Side-chain replacements in an antibody Fv against a bacterial DUF433 domain-containing protein

Target, a DUF433 domain-containing protein from bacteria: MIESRTLEGLISKDPQIHNGRPTIAGTGNTVRAIAIMYKQGLTPEEITVELPLSLAQVYAALTYYHLNTDEIEADIRRDSEAELKEKYGRSING

Starting Fv: VH: QVQLVQSGAEVKKPGASVKVSCKAFGYTFNARPIHWVRQAPGQGLEWVGWILGGYGDTNYAQKFQGRVTMTRDTSISTAYMELSRLRSDDTAVYYCARRKENLPAEAIWGQGTMVTVSS VL: DIQMTQSPSSVSASVGDRVTIACRASESDSIYLNWYQQRPGKAPQLLIYAASNLASGVPSRFSGSGSGTDFTLTINSLQPEDFATYYCQQRGGNSTTFGGGTKLEIK

Co-folded model of the target and the binder:
Amino acid sequence: MIESRTLEGLISKDPQIHNGRPTIAGTGNTVRAIAIMYKQGLTPEEITVELPLSLAQVYAALTYYHLNTDEIEADIRRDSEAELKEKYGRSING
Amino acid sequence: QVQLVQSGAEVKKPGASVKVSCKAFGYTFNARPIHWVRQAPGQGLEWVGWILGGYGDTNYAQKFQGRVTMTRDTSISTAYMELSRLRSDDTAVYYCARRKENLPAEAIWGQGTMVTVSS
Amino acid sequence: DIQMTQSPSSVSASVGDRVTIACRASESDSIYLNWYQQRPGKAPQLLIYAASNLASGVPSRFSGSGSGTDFTLTINSLQPEDFATYYCQQRGGNSTTFGGGTKLEIK
């Protein structure tokens, strides 16, 4: 008997892969990268062309993002703040 | 009209590092990946990895993990690929490439950068 | 990483011929497979994406097929501009790998 496939296990966190960021299981593609592409206006179909992923994998990443928006947005925000600090030094007196 | 222009040829000794640049014209960096692909003289193509220009997310081929670093500077629309601990079999033309906008499967390739590693 | 085995390594053919190039992946599962054409001294150009879809501007004499581990590129009625080297490329979630290439030469 062939059972219906489930969404369980499509997203994983592995401390050895991108510092434990949520990724599409079995790949190095982070949920955050998918979310960024989506927020910049790429459709899920366009994302499958840019990254070698199935539509199911892309939608799983976007589902995770929408369920955990605060987590993913905080991660993106932390890197943006770190980049600005590095570009302008340790402190900016203004 | 997107165009990718790469830095000039490099000659390096084994053990050194090389950093190749890829400047994009005709668009601001967006969420589309910029890929790096190399080709040794008379050999086939080899994918090195990609970087998302907007936020710097990367994914590297297993073979290059630990030796390659991809970065970008969004203020000048430039992506970089740095390869360390060079050896003679890293001699190759290194290309950057990205897909065209408006959903064509076509890619835009830089002109290539020859990196020669010799004693 | 998935390894891609491409055959033959070279083909001699005449204008008007039909040529088939094969590409085999070392592992099965959802392989996103592309075909590239590279003319001497030029960067590669995409011909086929996702095994069977023609890239924009690619003539209909090119076609791709296959699934799983076995893929083919077929060129019907070769033209002078088709003499080039052809590469398959798999794109998996962790890696991108090219085949070793097939050089198509004029007979």
């Amino acid at each position: 008997m062939i059972e219906s496939r489930t969404l369980e296990g499509l997203i994983s966190k592995d401390p050895q892969i991108h510092n434990g960021r949520p990724t599409i299981a079995g790949t190095g593609n982070t949920v955050r990268a998918i979310a960024i592409m989506y927020k910049q206006g790429l459709t899920p179909e366009e994302i499958t062309v840019e990254l070698p992923l199935s539509l199911a994998q892309v939608y799983a990443a976007l589902t995770y993002y929408h369920l955990n928006t605060d987590e993913i947005e905080a991660d993106i925000r932390r890197d943006s703040e770190a980049e600005l600090k590095e570009k302008y030094g340790r402190s900016i007196n203004g | 009209q997107v165009q990718l222009v790469q830095s000039g040829a490099e000659v390096k000794k084994p053990g050194a590092s090389v950093k190749v640049s890829c400047k994009a014209f005709g668009y601001t960096f967006n969420a589309r990946p910029i890929h790096w692909v190399r080709q040794a003289p008379g050999q086939g193509l080899e994918w090195v990895g990609w970087i998302l220009g907007g936020y710097g997310d990367t994914n590297y081929a297993q073979k290059f993990q630990g030796r390659v670093t991809m970065t970008r500077d969004t203020s000048i629309s430039t992506a970089y690929m740095e390869l360390s601990r060079l050896r003679s079999d890293d001699t190759a033309v290194y290309y950057c490439a990205r897909r065209k906008e408006n959903l064509p499967a076509e890619a835009i390739w830089g002109q290539g950068t020859m990196v020669t590693v010799s004693s | 990483d998935i390894q891609m085995t491409q055959s033959p390594s070279s083909v001699s053919a005449s204008v008007g011929d039909r040529v088939t190039i094969a590409c085999r992946a070392s592992e099965s599962d959802s392989i996103y497979l592309n075909w590239y054409q590279q003319r001497p001294g030029k960067a590669p150009q995409l011909l086929i994406y996702a095994a069977s879809n023609l890239a924009s501007g690619v003539p209909s004499r090119f076609s791709g097929s296959g699934s799983g581990t076995d893929f083919t590129l077929t060129i019907n009625s070769l033209q002078p501009e088709d003499f080039a080297t052809y590469y398959c490329q798999q794109r998996g979630g962790n890696s991108t790998t090219f085949g070793g290439g097939t050089k198509l030469e004029i007979k």

Binder residues carry the prefix H: for the heavy chain or L: for the light chain, and target residues have no prefix. Numbering runs sequentially along each chain and follows no antibody scheme. All structures and effects on binding were computed, so they are plausible estimates and not measurements.

The site was largely helical. In the starting model, the heavy chain covered a nonpolar patch formed by A33, I36, M37 and L51 and made salt bridges with R32, E50 and E83. The light chain met T48, P52 and the loop at T27 and G28, and both chains hydrogen-bonded to the backbone of V49. Each mutant was made from the best design so far, called the working design, and compared with it.

With H:Y55A in place, the target was predicted to be engaged about as well as by the working design. The CDR-H2 tyrosine had rested against I36 and I76, whereas alanine reached only I36. The ring apparently brought little net benefit, but the working design stayed unchanged.

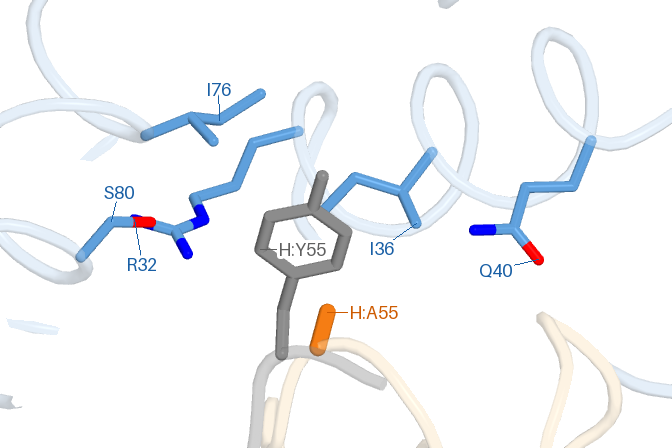
H:Y55A near I36, Q40 and I76, with the old side chain in gray, the new one in orange and target residues in blue. These views use one predicted model apiece and draw its polar contacts as dashes; the text follows the consensus of the predictions, so the two can differ.

The computed binding verdict on H:R32Y was a large decline. In CDR-H1, the arginine had lain against L42 and formed a salt bridge with E50. With tyrosine, the Fv could not be placed reliably on the target. Loss of the charge pair was a plausible cause, though a poor fit of the ring could also have contributed. Arginine was retained.

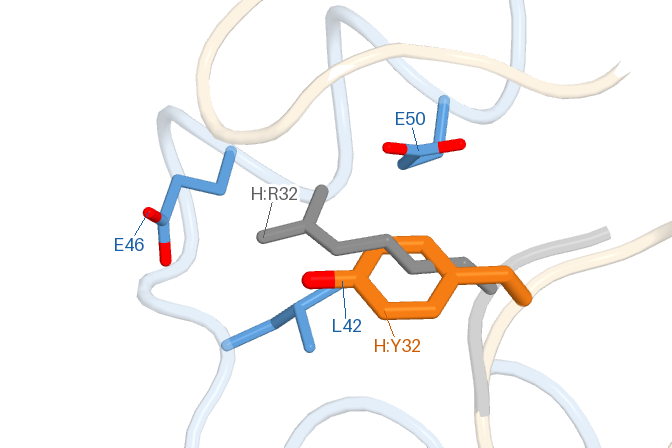
H:R32Y laid onto the earlier design's pose, beside target L42, E46 and E50.

Against the target, the L:Y32K mutant was predicted to perform better than the working design, and it took over that role. The CDR-L1 tyrosine had packed against T48 and P52, while lysine only grazed T48 and L53. These sparser contacts did not explain the gain.

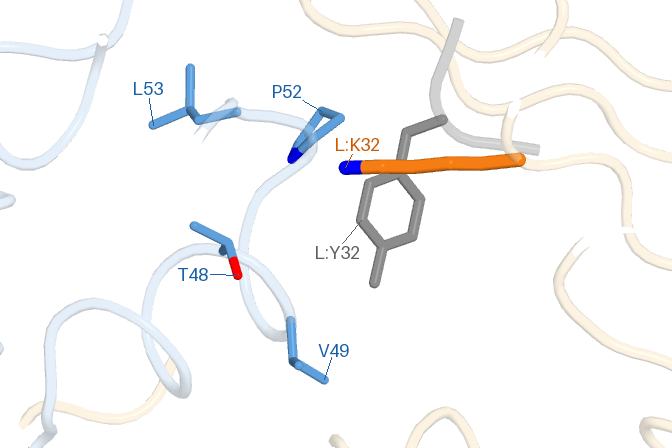
L:Y32K with target T48, P52 and L53.

H:R99V was modelled as unfavorable for binding and was dropped. The CDR-H3 arginine had lain along V49 and E50 and paired with the charge of E50. Valine still touched E50 but lost both the salt bridge and V49, suggesting that a short, nonpolar side chain engaged too little of this helix end.

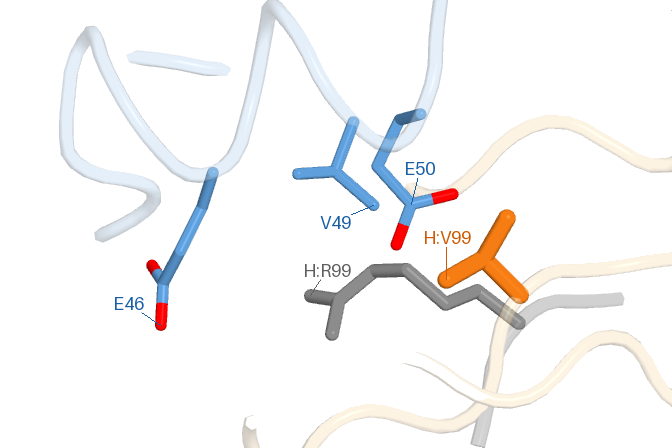
H:R99V with target E46, V49 and E50.

Prediction placed H:D57N below the working design. The CDR-H2 aspartate had formed a salt bridge with target R32, whereas asparagine simply leaned on A33. The two side chains are nearly the same size, so the missing charge was the likely cause. A new salt bridge between H:R32 and E46 did not make up the difference, and aspartate stayed.

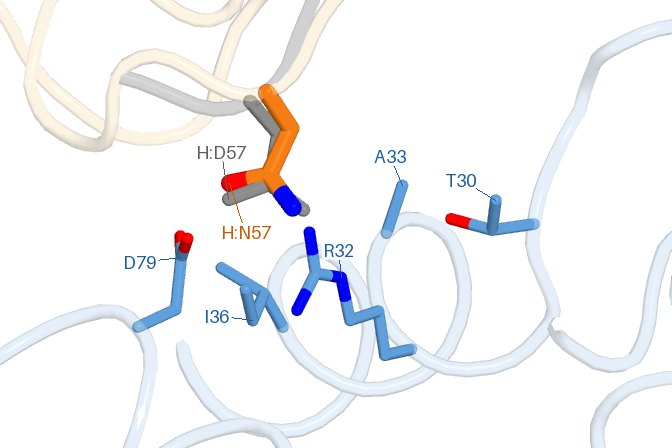
H:D57N with target T30, R32 and A33.

With H:P33Y in place, predicted engagement was far poorer than for the working design. The CDR-H1 proline had nestled against M37 and E50, and the mutant gave no dependable binding arrangement. Tyrosine may have been too bulky for that space, or the loop may have needed the rigidity of proline. The replacement was discarded.

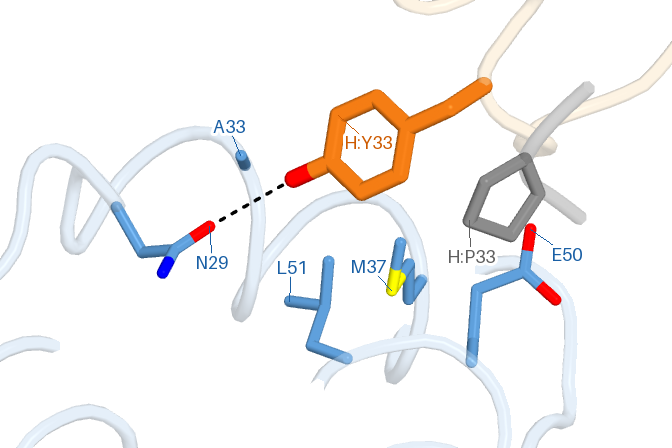
H:P33Y with target M37, E50 and L51.

For H:N102S, the computed verdict was that binding held steady. Neither asparagine nor serine made a lasting contact with the target from this CDR-H3 position, which fitted the lack of effect. The working design kept asparagine.

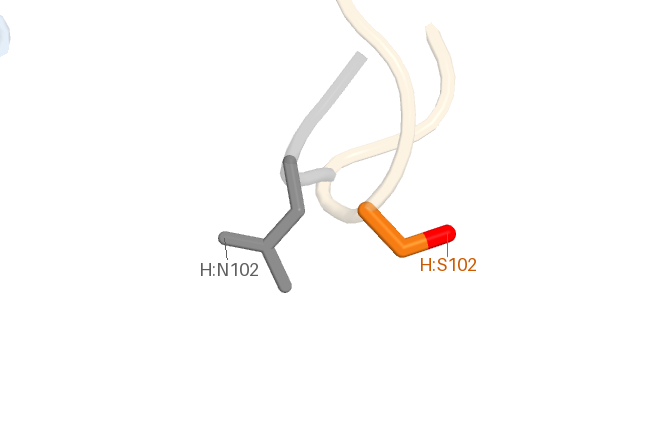
H:N102S with the old binder laid onto the new pose and no target residue near enough to draw.

The H:N59Y mutant performed far worse than the working design in the predictions and was set aside. The CDR-H2 asparagine had touched G28 and hydrogen-bonded to N29. Tyrosine kept only the G28 contact. A large ring probably fitted less well than a compact amide against this target loop.

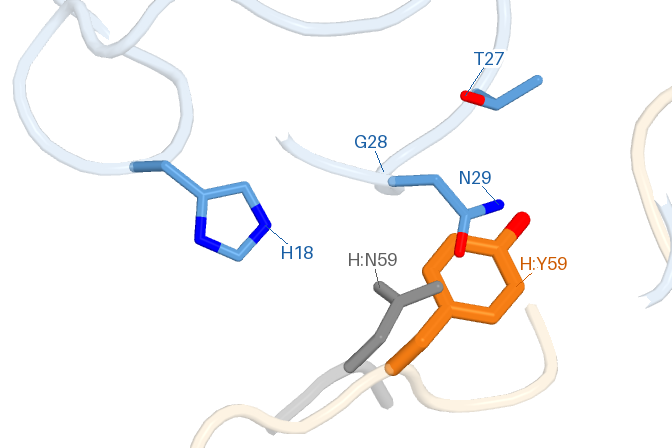
H:N59Y with target H18, G28 and N29.

L:N94G was predicted to be favorable for binding and joined the working design. The CDR-L3 asparagine had rested on T27 and hydrogen-bonded to Q57. Glycine instead made a backbone-to-backbone hydrogen bond with P52, perhaps because the absence of a side chain let the loop turn or approach differently. The gain came despite the loss of the bond between H:N59 and N29, so that bond was apparently dispensable in this arrangement.

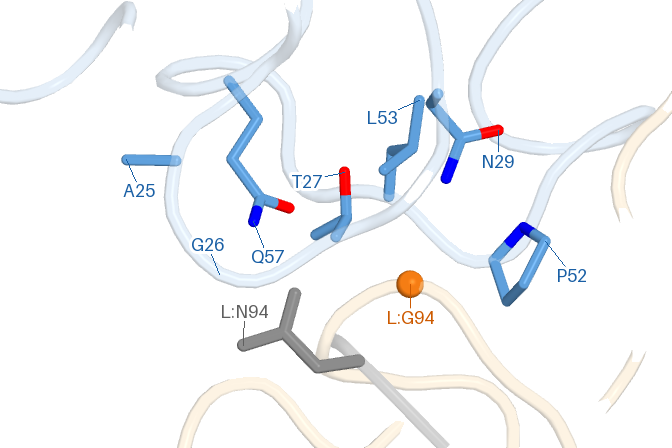
L:N94G with target T27, P52 and Q57.

Modelling put L:R91Y level with the working design. In CDR-L3, arginine had hydrogen-bonded to the V49 backbone and pressed against P52. Tyrosine bonded to the backbones of V49, E50 and L51 and lay against V49, L51 and P52. The richer contacts brought no clear advantage, possibly because both residues already supplied what mattered here. Arginine was kept.

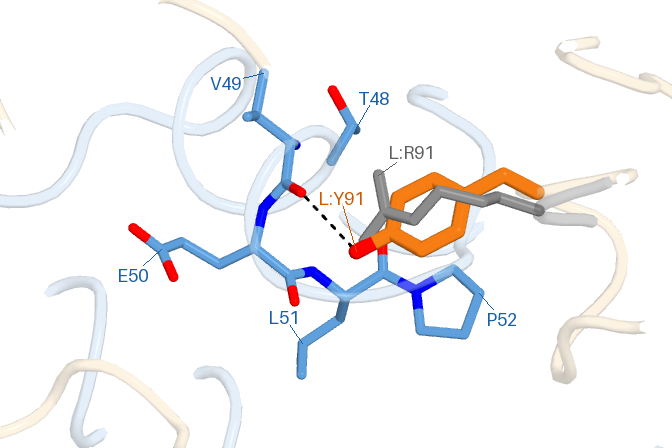
L:R91Y with target V49, E50, L51 and P52.

With H:R99H in place, the target was expected to be engaged about as well as by the working design. Histidine gave up the arginine's salt bridge with E50 but still touched that residue, and it exchanged packing against V49 for a hydrogen bond to its backbone. Taken with the valine result, this suggested that the position needed a polar interaction with the helix end, though not necessarily a salt bridge. The replacement was not carried forward.

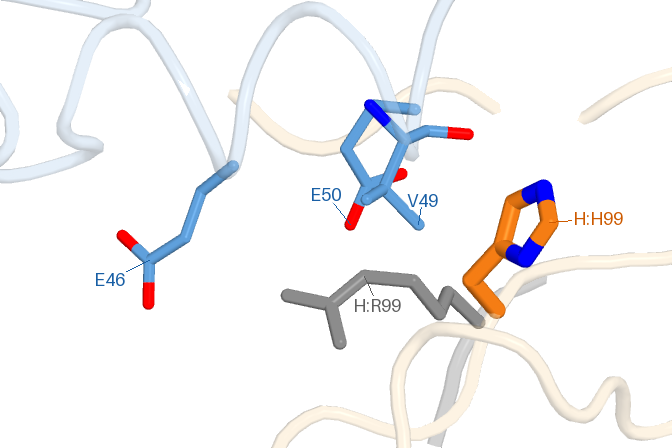
H:R99H with target E46, V49 and E50.

The predicted binding verdict on L:T96I was an improvement, and the replacement was adopted. Threonine in CDR-L3 had only brushed P52, whereas isoleucine packed against it. A larger nonpolar side chain was probably a better partner for the proline ring. Elsewhere, H:P33 lost its contact with M37.

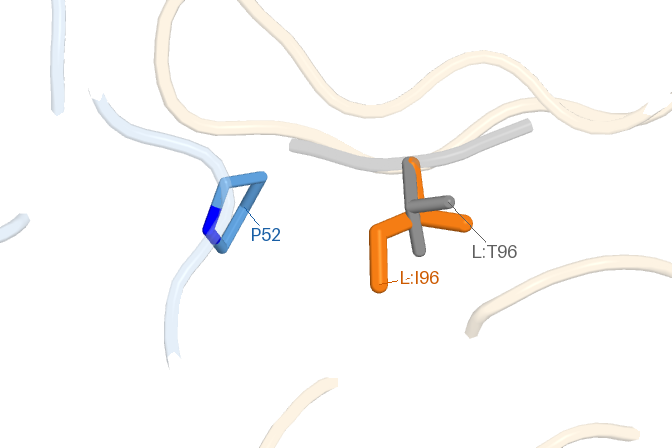
L:T96I with target P52.

Against the target, the L:G94V mutant was computed to perform far worse than the working design. Valine sat against T27, the backbone bond with P52 disappeared, and L:R91 also came away from P52. The heavy chain gained contacts from H:P33 to M37, H:D57 to R32 and H:N59 to N29, but these apparently could not offset the losses around P52. Glycine stayed.

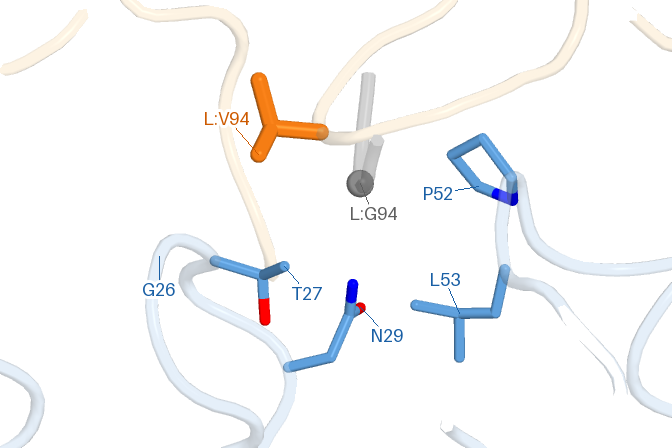
L:G94V with target T27, P52 and L53.

L:G94S was strongly unfavorable for predicted binding and was also dropped. Serine likewise traded the P52 backbone bond for contact with T27, while H:P33 regained M37. That so small a residue behaved like valine suggested that even a short side chain disturbed the arrangement glycine allowed.

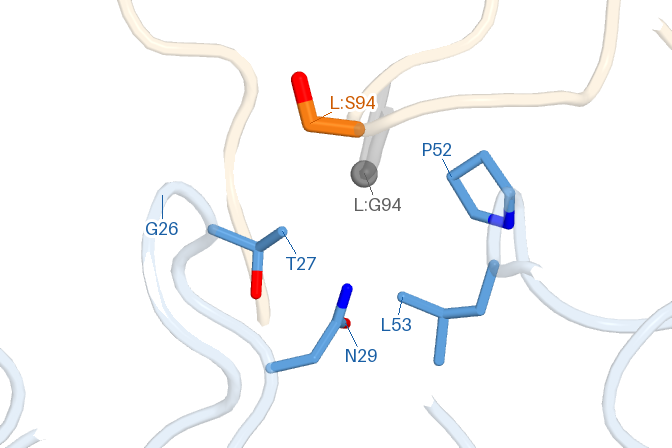
L:G94S with target T27, P52 and L53.

Prediction placed H:Y55G above the working design, and the replacement was carried forward. In the working design, tyrosine had packed against I36 and Q40 and hydrogen-bonded to Q40. Glycine made only glancing contact with R32 and I36, but its neighbors gained: H:L52 reached I36, H:D57 hydrogen-bonded to T30, and H:P33 returned to M37. Contacts from H:A31 to M37 and H:N59 to G28 were lost, as was a bond from L:R91 to the E50 backbone. Since alanine had been neutral, albeit in an earlier background, the benefit may have come from glycine's backbone freedom letting CDR-H2 settle, more than from removal of the ring alone.

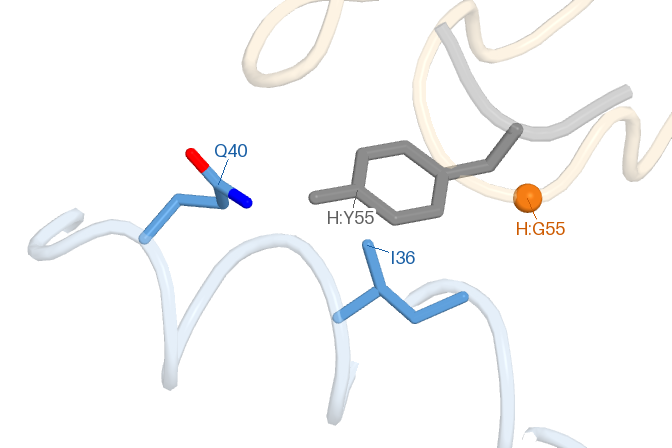
H:Y55G with target I36 and Q40.

With H:L52H in place, modelled engagement fell far below that of the working design. The CDR-H2 leucine had spanned A33, I36 and M37, of which histidine kept only M37. A flat, polar ring was probably a poor match for this nonpolar helix face. Nearby, Q40 lost its contact with H:A31 and gained a hydrogen bond from the H:N30 backbone. Leucine was retained.

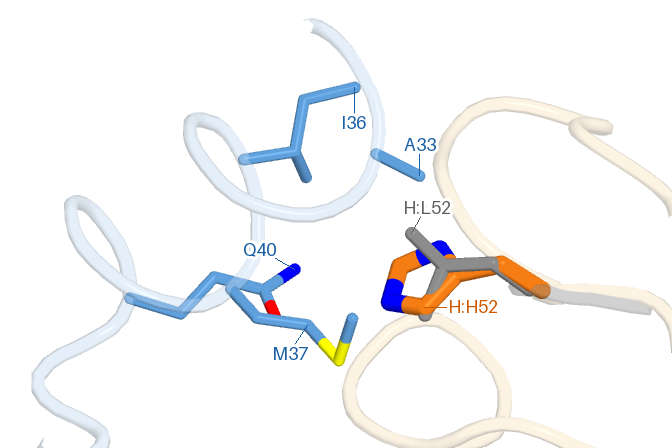
H:L52H with target A33, I36, M37 and Q40.

The computed verdict on H:D57K was much worse binding. Aspartate had paired with target R32, hydrogen-bonded to T30 and touched A33, while the lysine mutant yielded no trustworthy model of the complex. A positive charge facing R32 would be expected to repel it, which fitted a larger penalty than that of neutral asparagine. Aspartate remained.

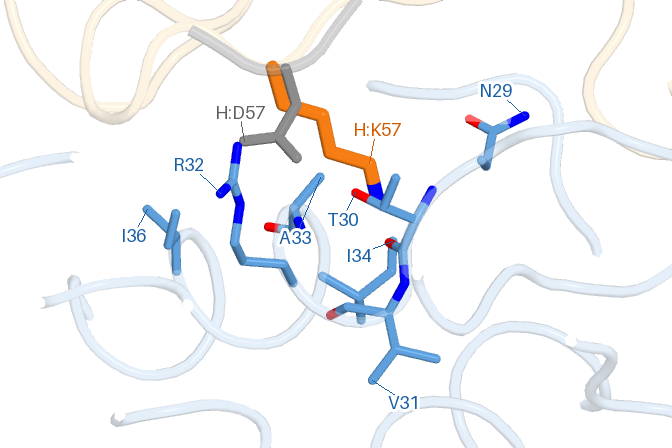
H:D57K laid onto the earlier design's pose, beside target T30, R32 and A33.

The L:G94T mutant was predicted to perform far worse than the working design and was not kept. Like asparagine, valine and serine, threonine lay against T27 and lacked the backbone bond with P52. Restored contacts from H:N59 to G28 and from L:R91 to the E50 backbone did not compensate.

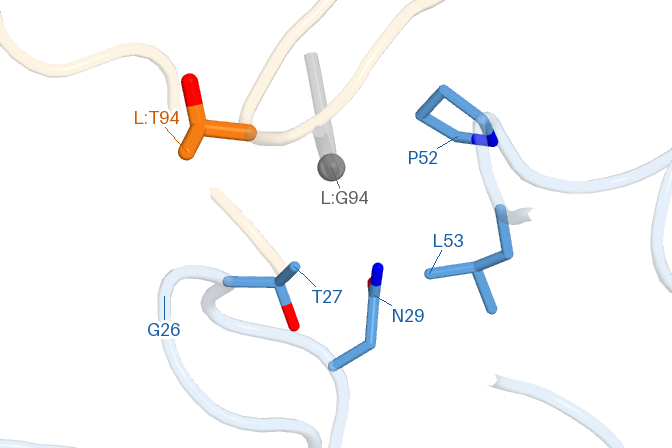
L:G94T with target T27, P52 and L53.

The best design overall carried H:Y55G, L:Y32K, L:N94G and L:T96I. It was predicted to bind far better than the starting Fv, and its interface was modelled with confidence.

Final Fv: VH: QVQLVQSGAEVKKPGASVKVSCKAFGYTFNARPIHWVRQAPGQGLEWVGWILGGGGDTNYAQKFQGRVTMTRDTSISTAYMELSRLRSDDTAVYYCARRKENLPAEAIWGQGTMVTVSS VL: DIQMTQSPSSVSASVGDRVTIACRASESDSIKLNWYQQRPGKAPQLLIYAASNLASGVPSRFSGSGSGTDFTLTINSLQPEDFATYYCQQRGGGSITFGGGTKLEIK

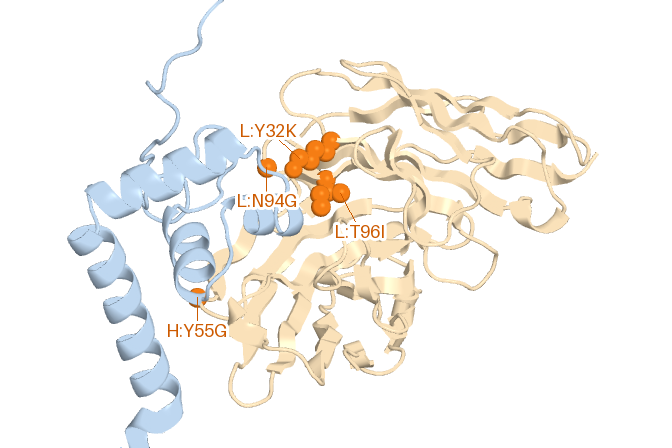
The whole final complex, with the target in pale blue, the binder in pale orange and the side chains that differ from the start as orange spheres.

On the heavy chain, the predictions favored a nonpolar center flanked by complementary charges. An aliphatic H:L52 covered A33, I36 and M37, a compact H:P33 met M37, E50 and L51, and H:W50 lay against L51. An acidic H:D57 faced target R32, and a basic H:R32 faced E50. Either arginine or histidine served at H:99, where a polar link to V49 or E50 seemed to matter. Framework salt bridges from H:R72 to E83 and H:D73 to K87 extended the final interface, although these positions, like H:W50, were never varied.

On the light chain, the predictions favored a close fit around P52, with glycine at L:94 for the backbone hydrogen bond, isoleucine at L:96 for packing, and arginine or tyrosine at L:91. Tyrosine was bettered by lysine at L:32, which hydrogen-bonded to T48 in the final model, and on the heavy chain by glycine at H:55. The predictions argued against every side chain tried at L:94, tyrosine at H:32, H:33 or H:59, histidine at H:52, valine at H:99, and removing or reversing the charge at H:57.